# Antibody Fv substitutions against a bacterial GTP-binding protein

Target, a bacterial GTP-binding protein: MIQKHILTEEFPEFAEKIHTLKVEDAHFKKLFDEFDELDHEIYRIESDAEPAADETLNDLRVKRVHLKDGIYQYLTSK

Starting Fv, with heavy (HC) and light (LC) chains each numbered sequentially: VH: EVKLQESGGGLVQPGGSMKLSCVASGFTFSEKEMSWVRQSPEKGLEWVAEILTKKYGYATHYAESVKGKFIISRDDSKSRLYLQMNSLRAEDTGIYYCVLRDFFNPESDYWGQGTSVTVSS VL: DIQLTQSPAFMAASPGEKVTITCSVSSSSSASYLHWYQQKSETSPKPWIYGTSNLASGVPVRFSGSGSGTSYSLTISSMEAEDAATYYCQQDRIFSSTFGGGTKLEIK

Modelled complex:
């Protein structure tokens, strides 16, 4: 589920830093929220709650990988 | 030193097509996402399109206003960004900027000088 | 449907006056901070303030930015002739962005 702190599961070594930055860094909060929104959209399509073409889902999955990579780089720079 | 130079603008009739080009230097073009932004008297600044890198399959994103009409593309071997514009209408008139946008480091945006596009009969 | 409303659309200020330009976001749920650009006649927009309050490289310290939620501002503590320009606010998202309509600032 989108609200299950999926980023802290993807990056367990940064779990405490993620919690801190969500409160103290407005840009990180924005990145976190955009990732959460995208992941929820993908979840709705994968669970058949929303219809979508296969190409659309693949595009969203690529976006999720790109955003996850950018968040990782942000976490390592801070 | 980052440099972005647009070309290919000009006058075009409604319904026509035009292809814009942007030559990039001063950074590793193939590793950077690139965007087009336009500016018109009626709508001001408006984001148009973005293209990701080869790592992400050159995925593209478009503003709703241009979806189905415009095609963003890139040639990494020549460090060039393109915008193919089709079915042009008067509302597409404006200055088109090539933009190096770093969403994850927002202090690093670079803009070209722009190329002028006029859609008029 | 995020809209950014800048006000005023136009203003003039004398040298030394304090200037405040505002940007209102139609919904706080999709905005967490804003960027500002300066554009002078016949040039492209330049990054000016990023992340609401951080000055871009080379921006004079008389500029500042502030705000949260749906209300943001750019302030010039003491107007100088070179500050005459159009200022745009921007909300930036990973795969899209929205700009304000601009505020044209002139020197008296």
């Amino acid at each position: 589920m989108i609200q299950k702190h999926i980023l802290t599961e993807e990056f367990p070594e940064f779990a405490e830093k993620i919690h801190t930055l969500k409160v103290e860094d407005a840009h990180f909060k924005k990145l976190f929220d955009e990732f959460d929104e995208l992941d929820h959209e993908i979840y709705r399509i994968e669970s058949d709650a929303e219809p979508a073409a296969d190409e659309t889902l693949n595009d969203l999955r690529v976006k999720r990988v790109h955003l996850k990579d950018g968040i990782y780089q942000y976490l390592t720079s801070k | 030193e980052v440099k972005l130079q647009e070309s290919g603008g000009g006058l075009v009739q409604p319904g026509g097509s035009m292809k814009l080009s942007c030559v990039a230097s001063g950074f590793t073009f193939s590793e950077k996402e690139m965007s087009w932004v336009r500016q018109s008297p009626e709508k001001g600044l408006e984001w148009v399109a973005e293209i990701l890198t080869k790592k992400y399959g050159y995925a593209t994103h478009y503003a709703e206003s241009v979806k189905g009409k415009f095609i963003i593309s890139r040639d990494d071997s020549k460090s060039r960004l393109y915008l193919q514009m089709n079915s042009l209408r008067a509302e597409d008139t404006g200055i088109y900027y090539c933009v190096l946008r770093d969403f994850f480091n927002p202090e690093s945006d670079y803009w070209g000088q722009g190329t002028s596009v006029t859609v008029s009969s | 449907d995020i809209q950014l409303t800048q006000s005023p659309a136009f203003m003039a200020a004398s040298p030394g006056e304090k200037v405040t330009i505002t940007c209102s976001v139609s919904s706080s749920s999709s905005a967490s901070y804003l960027h500002w650009y300066q554009q002078k006649s016949e040039t492209s927009p330049k990054p000016w303030i990023y992340g609401t309050s951080n000055l871009a490289s080379g921006v004079p310290v008389r500029f500042s930015g502030s705000g949260s939620g749906t209300s943001y501002s750019l302030t010039i503590s003491s107007m100088e002739a070179e500050d005459a320009a159009t200022y745009y606010c921007q909300q930036d998202r990973i795969f899209s962005s929205t700009f304000g309509g601009g505020t044209k600032l002139e020197i008296k």

All structures and binding outcomes here come from prediction, and none from measurement.

## 1. HC P106I

Predicted binding is essentially unchanged by HC P106I. The proline in CDR-H3 rests against target H27, whereas isoleucine only grazes it, and HC Y56 loses its packing against target D69. The model appears to tolerate these small losses, and the starting sequence remains the working design.

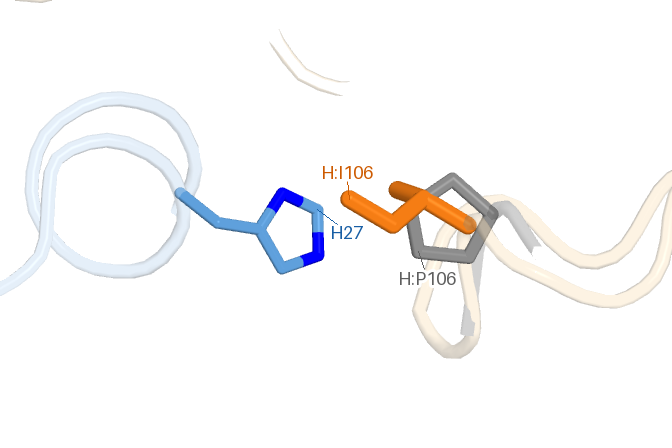
HC P106I beside target H27, with the old side chain in gray, the new one in orange and the target in blue. The close-ups each come from a single predicted structure, whose polar contacts are dashed; the text follows the consensus of the predictions, so the two can differ.

## 2. LC F95W

LC F95W is predicted to bind better and becomes the working design. Phenylalanine at this CDR-L3 position contacts target K63. Tryptophan keeps that contact and also packs against and hydrogen-bonds to target H66, while LC R93 gains a salt bridge to target E34. The larger ring and its NH donor, which phenylalanine lacks, plausibly account for the gain.

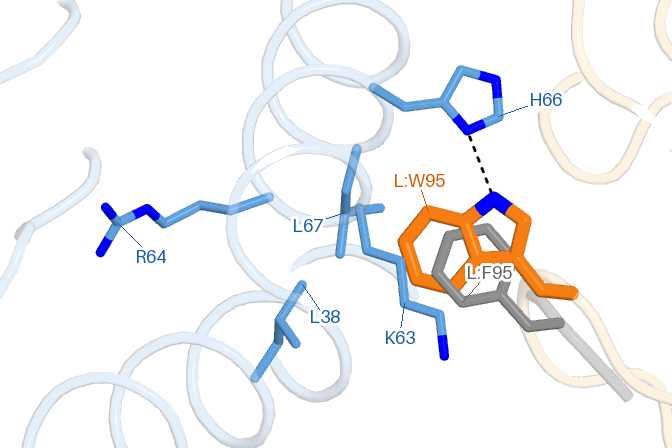
LC F95W with target L38, K63, R64, H66 and L67.

## 3. HC F103N/F104M and LC D92Y

This variant is far less likely to bind, by the model, and is dropped. In the working design, the two CDR-H3 phenylalanines together cover target K30, L31, E34, H66, L67 and G70, and the LC D92 backbone hydrogen-bonds to target K30. The variant cannot be placed reliably on the target. Losing two rings from a partly hydrophobic patch may be costly, but the three effects cannot be separated.

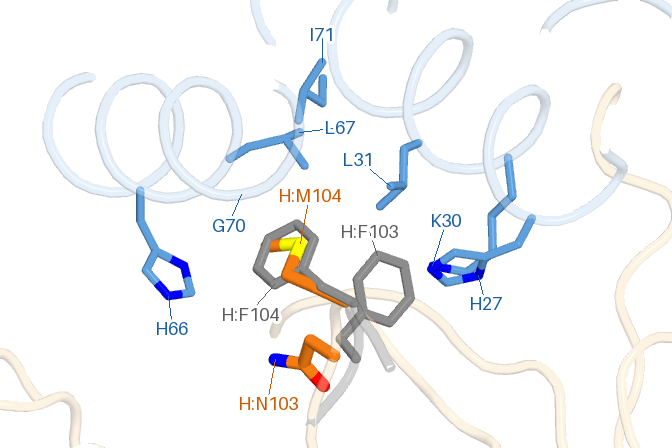
HC F103N/F104M with target H27, K30, L31, H66, L67, G70 and I71.

## 4. HC Y56I/F103S and LC S30Y

Predicted binding is much weaker, so these substitutions are discarded. HC Y56 in CDR-H2 normally lies against target V65, H66 and D69 and hydrogen-bonds to D69, which an isoleucine side chain cannot do. Serine removes the HC F103 ring from target L31, and a bulky tyrosine replaces LC S30, a hydrogen-bond partner of target E37. No dependable complex emerges, and any of the three could be responsible.

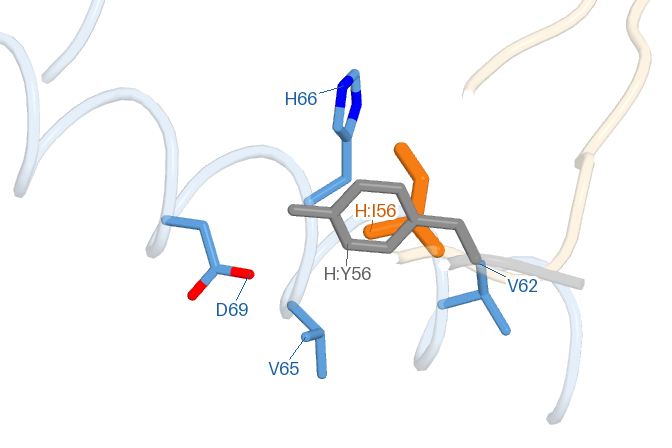
HC Y56I, overlaid on the earlier design's pose, with target V62, V65, H66 and D69.

## 5. LC Y33R

LC Y33R is about level by the score and is not retained. Like tyrosine, arginine at this CDR-L1 position hydrogen-bonds to target H27 and lies along K30, although it loses the packing against H27. LC W95 trades packing against target H66 for D59. A long side chain with a hydrogen-bond donor seems sufficient here.

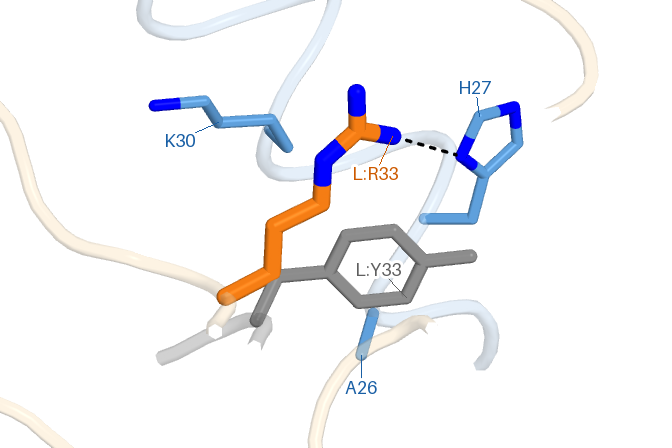
LC Y33R with target A26, H27 and K30.

## 6. HC L52V/F104V

The predicted effect of HC L52V/F104V is positive, and this variant becomes the working design. HC V52 preserves the leucine's contact with target H66. HC V104 gives up target L31, H66 and L67, keeps G70 and reaches Q73 and Y74. Neighboring HC F103 takes over H66, L67 and G70 while leaving K30, and LC R93 loses its salt bridge to target E34. One ring may fit this patch better than two, although neither substitution is tested alone.

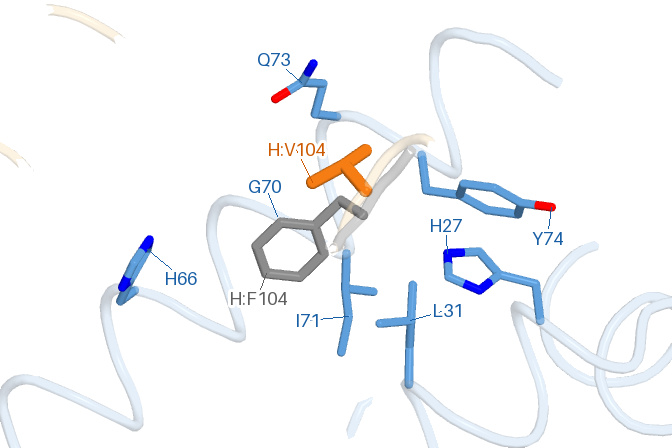
HC F104V with target H27, L31, H66, G70, I71, Q73 and Y74.

## 7. HC P106I/D109Q and LC D92E

This combination is superior by the score and is carried forward as the working design. HC I106 contacts target H27 as proline did, and HC position 109 has no persistent target contact with either residue. LC E92 loses the backbone hydrogen bond to target K30 and only brushes K30 and E34. LC R93 regains its salt bridge to target E34, while HC V104 loses its backbone hydrogen bond to H27. The restored bridge may help, but the source of the gain is unresolved; HC P106I alone was neutral in variant 1.

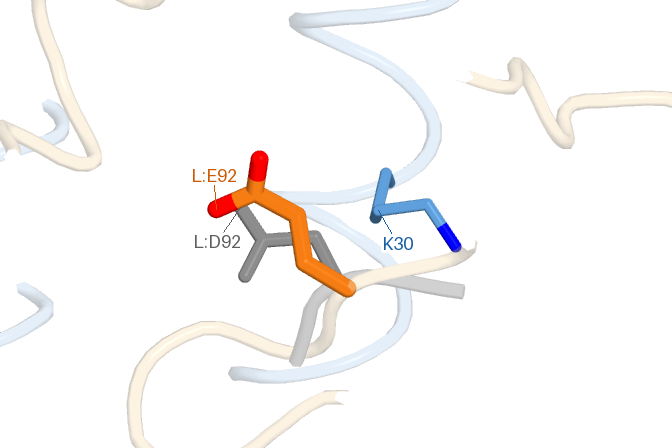
LC D92E beside target K30.

## 8. LC E92T

With LC E92T, predicted binding is far weaker, and glutamate stays. The model no longer settles on a binding orientation, a result that the glutamate's marginal contacts with target K30 and E34 do not explain. A negative charge, shared with the original aspartate, might complement target K30 or support the CDR-L3 conformation.

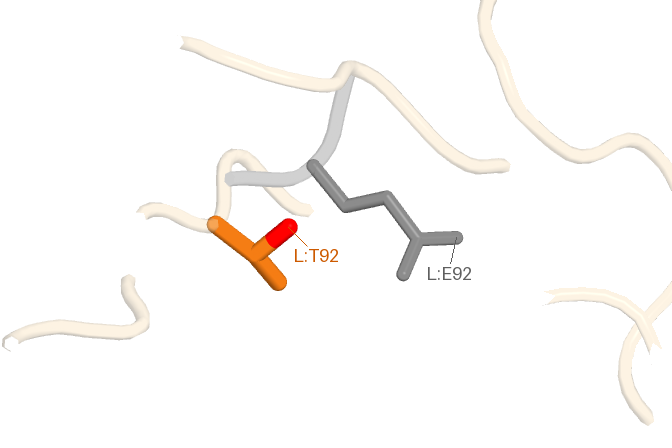
LC E92T, with no target residue near enough to be drawn.

## 9. HC E33D

HC E33D makes little difference to predicted binding and is not adopted. The CDR-H1 glutamate packs against and hydrogen-bonds to target H66, while aspartate, one methylene shorter, scarcely reaches it. This hydrogen bond therefore appears dispensable, at least when the charge is kept.

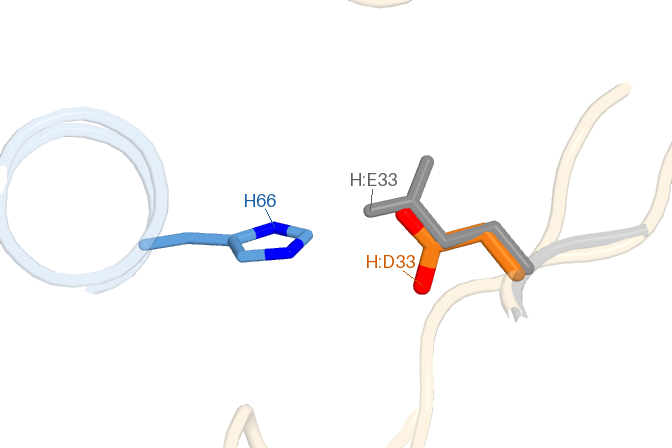
HC E33D beside target H66.

## 10. LC I94R

The model predicts that LC I94R binds much worse, leaving the working design unchanged. Isoleucine in CDR-L3 sits against target L31, E34 and L67. Arginine keeps the packing and backbone hydrogen bond to E34 but loses both leucines. LC R93 also loses its packing and salt bridge with target E34, although LC Y33 gains a hydrogen bond to H27. A charged side chain probably suits this leucine patch poorly, despite the acidic residues nearby.

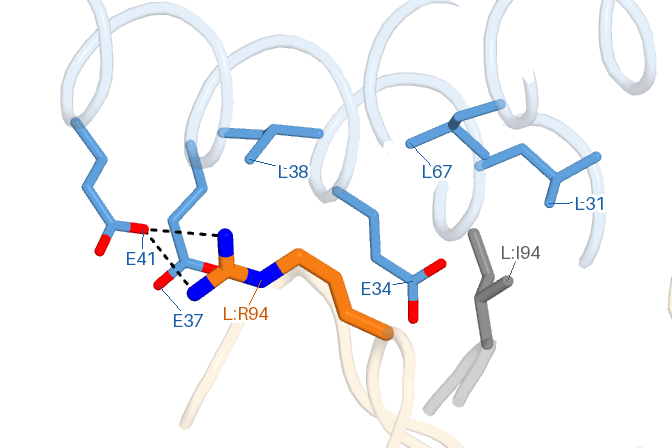
LC I94R with target L31, E34, E37, L38, E41 and L67.

## 11. HC F103W/I106V

HC F103W/I106V is inferior by the score and is set aside. HC W103 retains the phenylalanine's contacts with target H27, L31, H66, L67 and G70, and HC V106 still meets H27. HC V104 and LC Y33 even gain hydrogen bonds to target H27, so the contacts do not explain the decline. The larger ring may fit less comfortably, but the valine could also contribute.

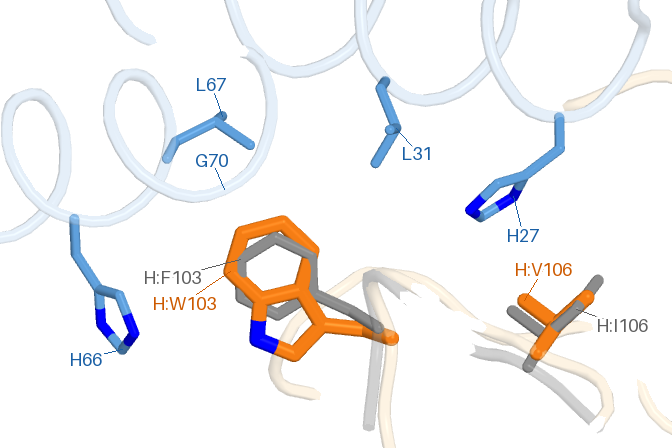
HC F103W/I106V with target H27, L31, H66, L67 and G70.

## 12. HC E33D/S108L

The predicted effect is roughly neutral, and neither substitution is kept. HC D33 again loses the hydrogen bond to target H66 and makes only glancing contact. Neither serine nor leucine at HC position 108 engages the target consistently, so the added hydrophobic surface seems to go unused. HC V104 recovers its backbone hydrogen bond to target H27 without evident benefit.

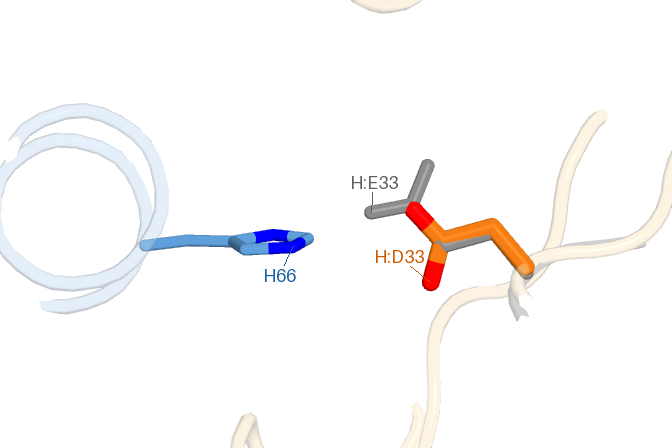
HC E33D beside target H66.

## 13. LC A31Q/E92K

LC A31Q/E92K is far less likely to bind, according to the model, and is discarded. LC A31 in CDR-L1 has no stable target contact and LC E92 only skims target K30 and E34, yet the variant yields no reliable complex. The charge reversal fits the preference for an acidic residue suggested by variant 8, although the glutamine's role is not isolated.

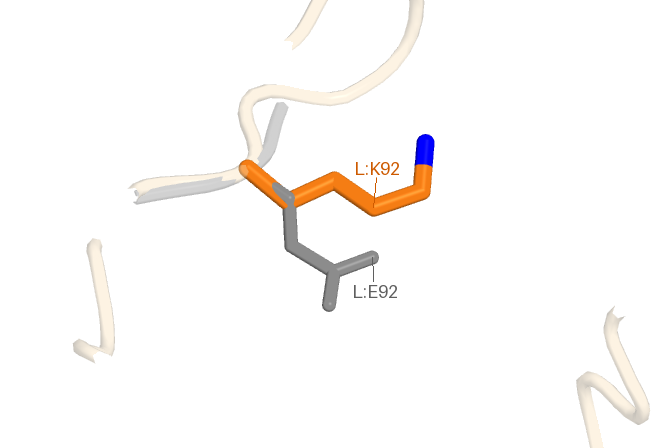
LC E92K, overlaid on the earlier design's pose, with no target residue near enough to be drawn.

## 14. HC V52R and LC A31G

The predicted effect is strongly negative, and the working design stands. HC V52 lies against target H66, whereas LC A31 has no lasting contact; after substitution, the binding orientation is uncertain. A long, charged arginine may crowd a site that accepts leucine and valine, or glycine may loosen CDR-L1.

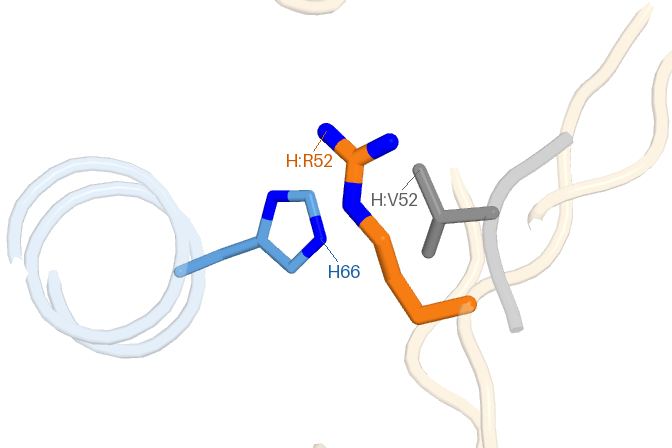
HC V52R beside target H66.

## 15. HC F103Y/V104I and LC W95S

This variant is predicted to bind worse and is not carried forward. HC Y103 keeps target L31 and hydrogen-bonds to E34 but leaves H66, L67 and G70. HC I104 contacts target L31 and G70 and gives up Q73 and Y74. LC S95 hydrogen-bonds to target K63 but lacks the tryptophan's reach to H66 and L67. New contacts include hydrogen bonds from HC H61 to target D59 and from LC Y33 to target H27, and LC I94 packing against H66. These apparently do not offset the lost ring packing, though no single substitution can be blamed.

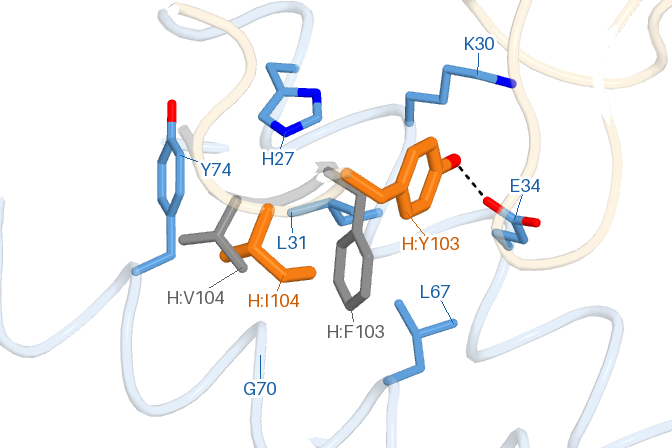
HC F103Y/V104I with target H27, K30, L31, E34, L67, G70 and Y74.

## Final design and target preferences

The best design is variant 7, which accumulates HC L52V/F104V/P106I/D109Q and LC D92E/F95W. It is predicted to bind far better than the starting Fv, with moderate confidence in the modelled interface.

Final sequence: VH: EVKLQESGGGLVQPGGSMKLSCVASGFTFSEKEMSWVRQSPEKGLEWVAEIVTKKYGYATHYAESVKGKFIISRDDSKSRLYLQMNSLRAEDTGIYYCVLRDFVNIESQYWGQGTSVTVSS VL: DIQLTQSPAFMAASPGEKVTITCSVSSSSSASYLHWYQQKSETSPKPWIYGTSNLASGVPVRFSGSGSGTSYSLTISSMEAEDAATYYCQQERIWSSTFGGGTKLEIK

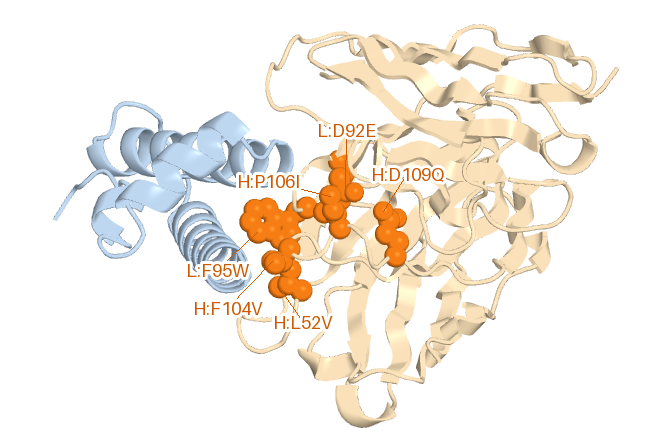
The final complex, with the target in pale blue, the binder in pale orange and side chains that differ from the start as orange spheres.

The predictions favor hydrophobic coverage of the helical surface around target L31, H66, L67 and G70, supplied by HC F103, LC I94 and LC W95, which also reaches target K63. Compact aliphatic residues suit HC 52, against target H66, and HC 104, against G70, Q73 and Y74. Polar contacts border this core: HC K55 and Y56 engage target D69, and LC R93 pairs with E34 and E37. An acidic residue is favored at LC 92 despite its slight contact. LC 33, HC 33 and HC 106 each tolerate the alternative tested alone.

The clearest changes to avoid are arginine at LC 94 and threonine at LC 92. Replacing HC F103 or Y56, or introducing HC R52, LC K92 or LC S95, also accompanies weaker predicted binding, but only in combination with other substitutions. Extra hydrogen bonds do not by themselves appear to make up for lost hydrophobic packing.